A minibinder against the phosphatase YwlE

How does a small helical protein grip a surface where greasy side chains lie among charges and exposed backbone? It has to cover the nonpolar patches without stranding polar groups that give up their water. That is the problem at this loop-and-helix site on YwlE, a low molecular weight protein-tyrosine-phosphatase from Ruminiclostridium.

Target sequence: MEPGYKEQKAPHIVFVCTGNTCRSCMAEGIFRAFSQQEKTLQEMAVSSRGIQAFDGEPASSHSVAALKKLWDIDISIHKAKLLSKADVENAGLILTMTRQHRDFLRSAFPEKKSSVYTLKEYAYPRLSQEAVSIDIADPYGMPYESYESCAEEIFDSVQAVIGNLTANS

Starting binder, 86 residues: QDEETREYAERLFRQIRKFAEKNGGTLDKDEFHFQFSIFLQNAGLFKFIVELLKKKDPELYRQFLEALKDSPYLPQELLDYIEENQ

All structures and binding changes here are computed predictions, with nothing measured.

The binder's first helix lies against the target's Phe54 loop. Its second sets Phe34 among the target's Leu83, Phe104, Leu105 and Phe109, with acidic side chains beside Lys85. Each round mutates the reference, the best design so far; mutations always refer to the binder.

Round 1, D30E/Q35S/I38M, is predicted to strengthen binding. Glu30 keeps the salt bridge to the target's Lys85, and Met38 covers Ile51, Gln52 and Phe104 as isoleucine did. Ser35 gives up contact with Ser84 but hydrogen-bonds to the Leu83 backbone, a plausible source of the gain. All three mutations enter the reference.

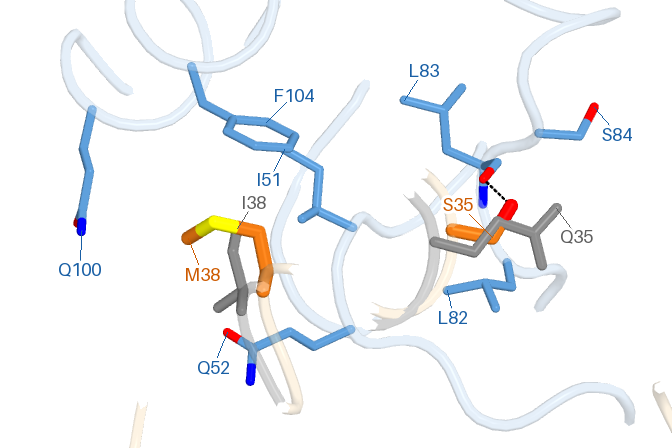
I38M and Q35S near target Ile51, Leu83 and Phe104, with old side chains gray, new ones orange and target residues blue. Each close-up shows one of several predicted models, with close polar atoms joined by dashes; the text goes by what most predictions agree on, which may be fewer bonds.

In round 2, R11N/F34S/S35E, predicted affinity is far lower, and no reliable pose emerges. Serine cannot fill Phe34's hydrophobic pocket, and asparagine cannot replace Arg11's salt bridge to the target's Glu57. Either could be costly.

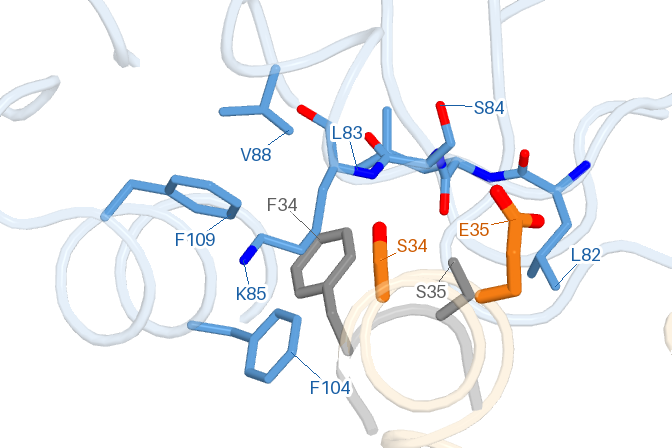
F34S and S35E laid onto the earlier pose, near target Leu83, Lys85 and Phe104.

Round 3 brings F39H/A67V, and predicted affinity rises. Phe39 lay against the target's Gln52, Phe54 and Leu82. Histidine lets go of Leu82 but adds hydrogen bonds to the Gln52 and Ala53 backbone, so a polar ring seems to suit this loop. Position 67 makes no lasting target contact either way. Both mutations are kept.

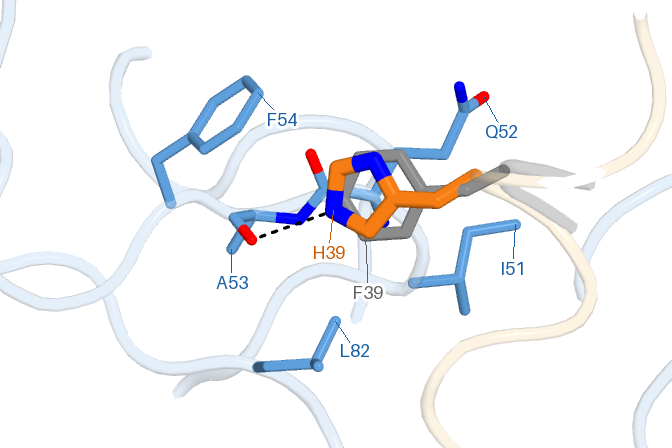
F39H beside target Gln52, Ala53 and Phe54.

E30D/E31A/S35E/F36L, in round 4, is predicted to weaken binding sharply. Binder positions 30 and 31 release the target's Lys85, Leu36 leaves Leu82, and Glu35 lacks serine's backbone bond. Phe34 also loses Val88 and Ala108, suggesting that the whole helix sits less snugly.

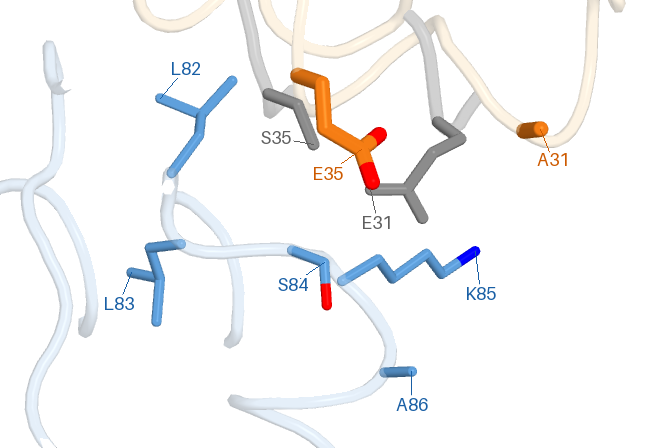
S35E and E31A along target Leu82 to Ala86.

With Y8M/Q15R/E30S/Y73F in round 5, predicted affinity drops steeply and the binder cannot be placed with confidence. In the reference, Tyr8 hydrogen-bonds to the target's Gln52, Gln15 to the Ala53 and Asp55 backbone, and Glu30 pairs with Lys85. Disturbing these together may be too much.

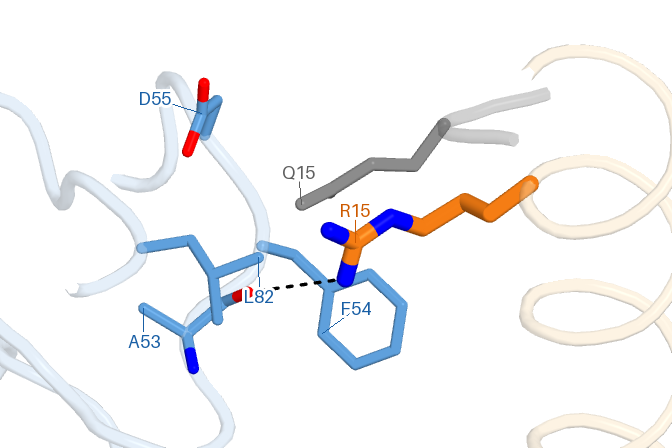
Q15R near target Ala53, Phe54 and Asp55.

Round 6 tries Y8S/R11Y/E31P/F36K, with much lower predicted affinity and an uncertain pose. The side chains that bonded to the target's Gln52 and Glu57 are gone, proline may distort the second helix, and lysine brings a charge to where Phe36 met Leu82.

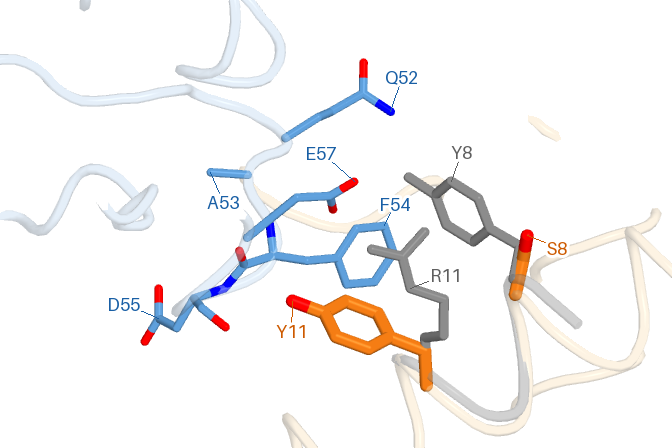
R11Y and Y8S laid onto the earlier pose, near target Gln52, Phe54 and Glu57.

For round 7, E31D/M38G/H39P/I49L, binding is predicted to be far weaker, again without a dependable pose. Glycine and proline remove the side chains that covered the target's Ile51 to Phe54 stretch. Both are poor helix formers, making them likelier culprits than the two conservative mutations.

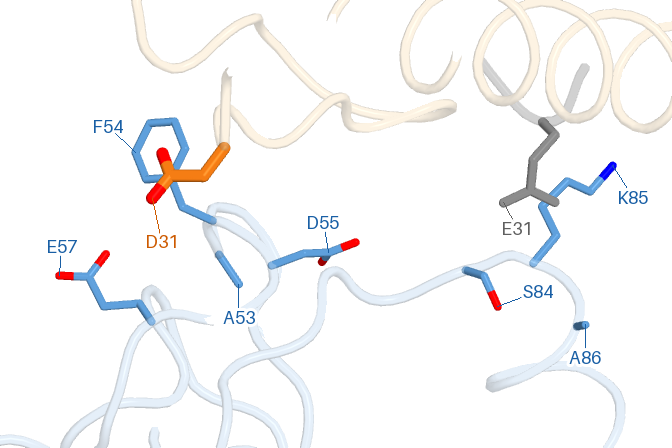
E31D laid onto the earlier pose, with target Ser84, Lys85 and Ala86.

Round 8, R11K/L12V/M38F, lowers predicted affinity greatly. Yet Lys11 still pairs with the target's Glu57, Val12 still touches Phe54, and Phe38 keeps methionine's neighbors. Position 38 loses a backbone bond to Gln52, and the binder's Gln15 trades its Ala53 bond for another to Asp55. These small shifts hardly explain the size of the loss.

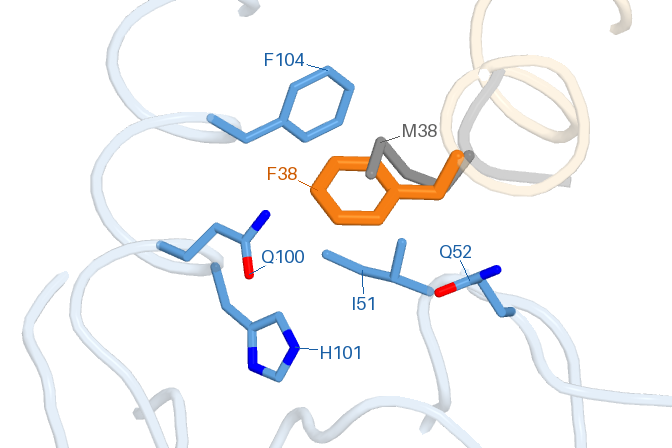
M38F among target Ile51, Gln52 and Phe104.

L12V/S37A/N42D, in round 9, leaves predicted affinity essentially unchanged, and the reference stays. Val12 keeps contact with the target's Phe54, Ala37 settles against Phe104, which serine only grazed, and Asp42 has no steady partner. Gln15 shifts as in round 8, so neither that shift nor L12V seems sufficient to cause the earlier loss.

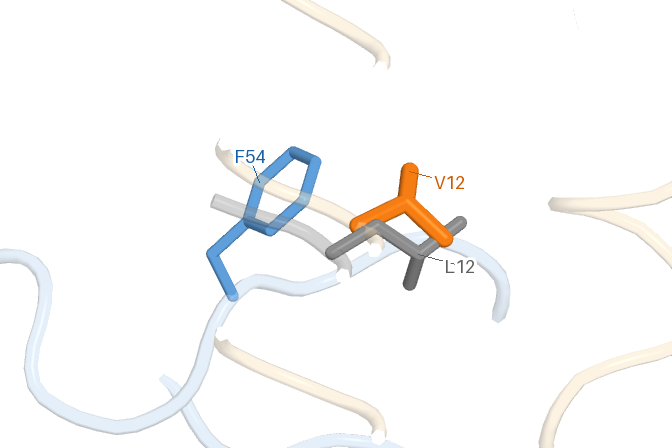
L12V beside target Phe54.

Round 10 introduces L12M/F34V/S35H, and predicted binding weakens severely, with no trustworthy pose. Valine is hydrophobic but probably too short to span Phe34's pocket, while histidine may crowd the spot where Ser35 meets the target's backbone.

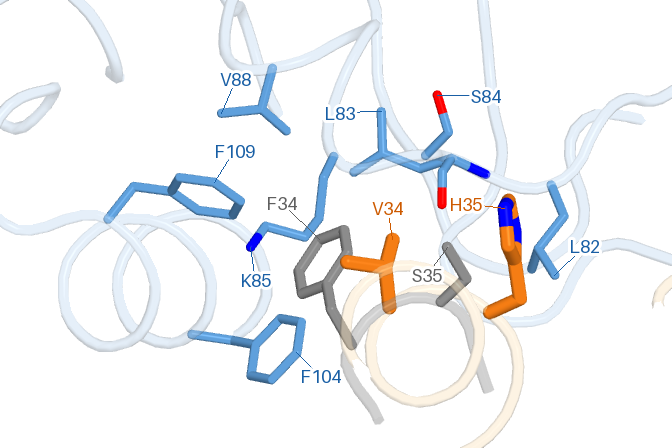
F34V and S35H laid onto the earlier pose, near target Leu83, Phe104 and Phe109.

Round 11 combines F19Y/E31D/S37A/K55E and gives higher predicted affinity. The shorter Asp31 loses contact with the target's Ser84 but retains the bond to the Lys85 backbone, and Ala37 again meets Phe104. Binder positions 19 and 55 make no steady target contact, and Met38's backbone bond to Gln52 lapses. The contacts single out no cause, and all four mutations join the reference.

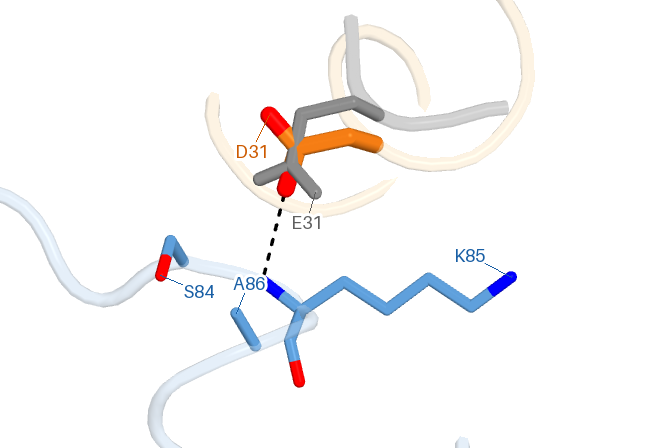
E31D beside target Ser84, Lys85 and Ala86.

In round 12, Y8K/D31E/S35Q is predicted to weaken binding greatly. Two of these restore starting residues, and the three new side chains all still touch the target. However, the hydrogen bonds from their positions to Gln52 and to the Lys85 and Leu83 backbone vanish. Contact alone seems a poor substitute.

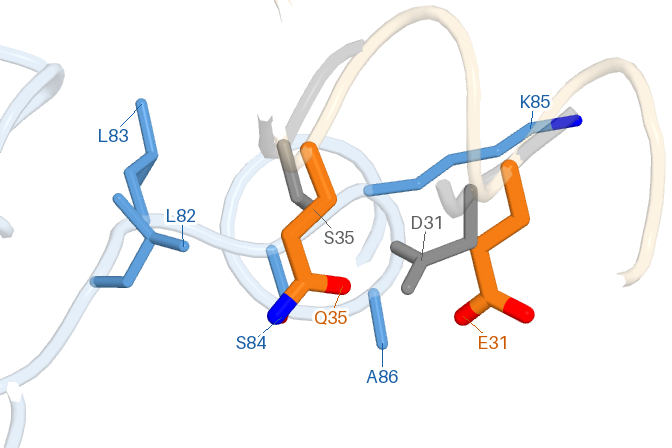
S35Q and D31E near target Leu82, Leu83 and Lys85.

Predicted affinity after round 13's R11N/F36W is far lower. Asn11 still touches the target's Phe54 but forms no salt bridge with Glu57, and Gln15 loses its Ala53 bond. Trp36 meets Leu82 as phenylalanine did, so the missing charge is the more visible suspect.

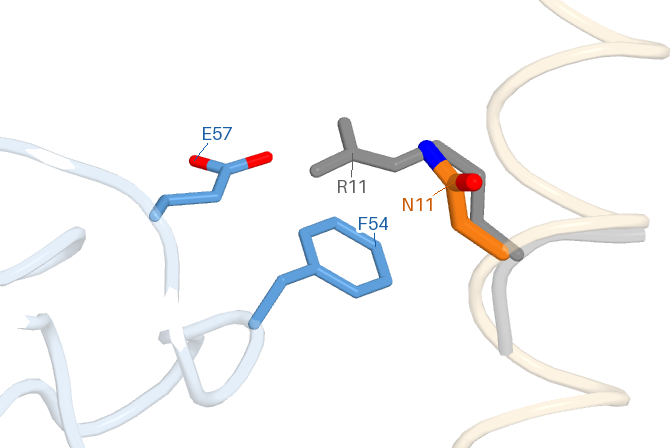
R11N near target Phe54 and Glu57.

Round 14, Y8N/L12M/Q15R/F34I, brings a large fall in predicted affinity and leaves the pose unresolved. Branched isoleucine probably fits the pocket less well than Phe34's flat ring, though three residues facing the target's Phe54 change too.

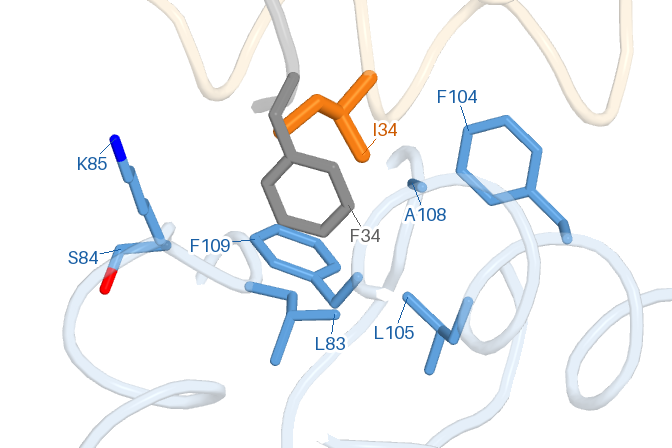
F34I among target Leu83, Phe104, Leu105 and Phe109.

R11G/F36Y/A37V, in round 15, is predicted to bind much more weakly. Gly11 scarcely reaches the target's Phe54 and loses Glu57, while Tyr36 and Val37 keep their neighbors. The binder's Tyr8 and Gln15 lose bonds to Gln52 and Ala53, and new ones from Met38 and Tyr73 apparently fail to compensate.

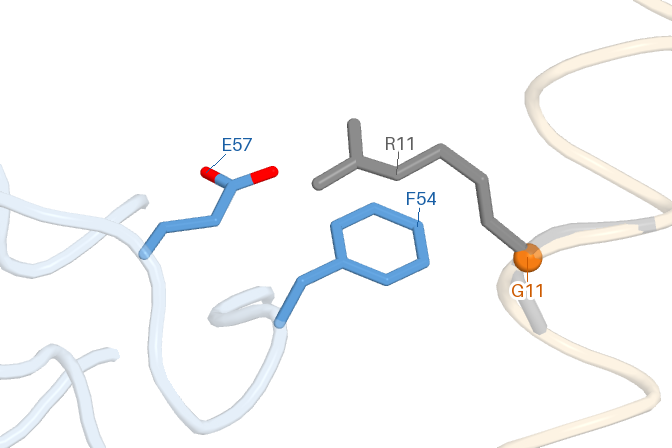
R11G beside target Phe54 and Glu57.

Round 16 pairs R11G/E30Y, and predicted affinity again falls far below the reference. The salt bridges to the target's Glu57 and Lys85 both disappear, and the replacements only brush the surface. Lost charge pairing is the simplest reading, though glycine may also loosen the first helix.

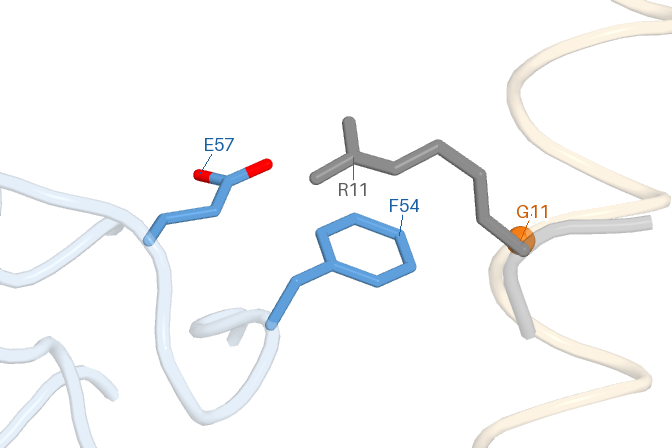
R11G with target Phe54 and Glu57.

Round 17, E30D/M38W, makes no appreciable difference to predicted affinity, so the reference stands. Asp30 loses the salt bridge to the target's Lys85, while Trp38 extends to Gln100 and His101 and regains the backbone bond to Gln52. The effects may cancel, or both may be small. Either way, bulk at position 38 is unlikely to explain round 8 by itself.

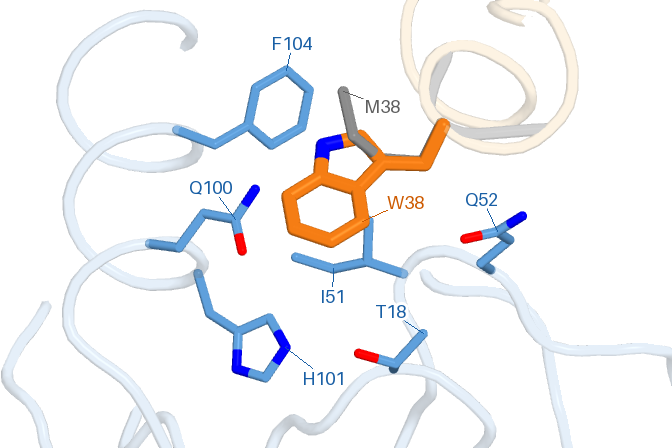
M38W among target Ile51, Gln100, His101 and Phe104.

The best design is the one from round 11, carrying F19Y/D30E/E31D/Q35S/S37A/I38M/F39H/K55E/A67V. Its interface is modelled with confidence, and its predicted affinity is far higher than that of the start.

Final binder: QDEETREYAERLFRQIRKYAEKNGGTLDKEDFHFSFAMHLQNAGLFKFIVELLKEKDPELYRQFLEVLKDSPYLPQELLDYIEENQ

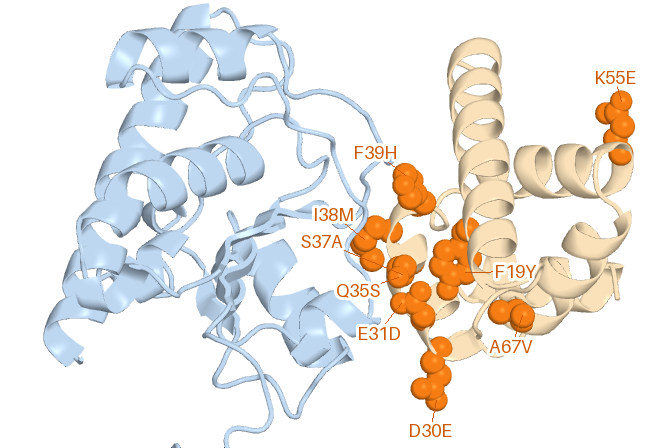
The final complex, target pale blue and binder pale orange, with side chains that differ from the start as orange spheres.

What the predictions favor is a hydrophobic center ringed by well-placed polar groups, although no mutation was tried alone. Binder Phe34 fills the pocket around the target's Leu83, Phe104, Leu105 and Phe109, supported by Phe36 on Leu82 and by Ala37, Met38 and Tyr73 on Phe104. Against the Phe54 loop, the preferred residues are Tyr8, Gln15 and His39, which combine surface contact with hydrogen bonds, and Arg11, which reaches Glu57. Along the target's Leu83 to Lys85, short Ser35 and Asp31 bond to the backbone, and Glu30 pairs with the lysine.

Valine at binder position 12 and tryptophan at 38 appear tolerable. The predictions argue against a smaller residue at 34, a larger one at 35, replacing Tyr8, Arg11, Gln15 or Phe36, and putting glycine or proline in the contact helices.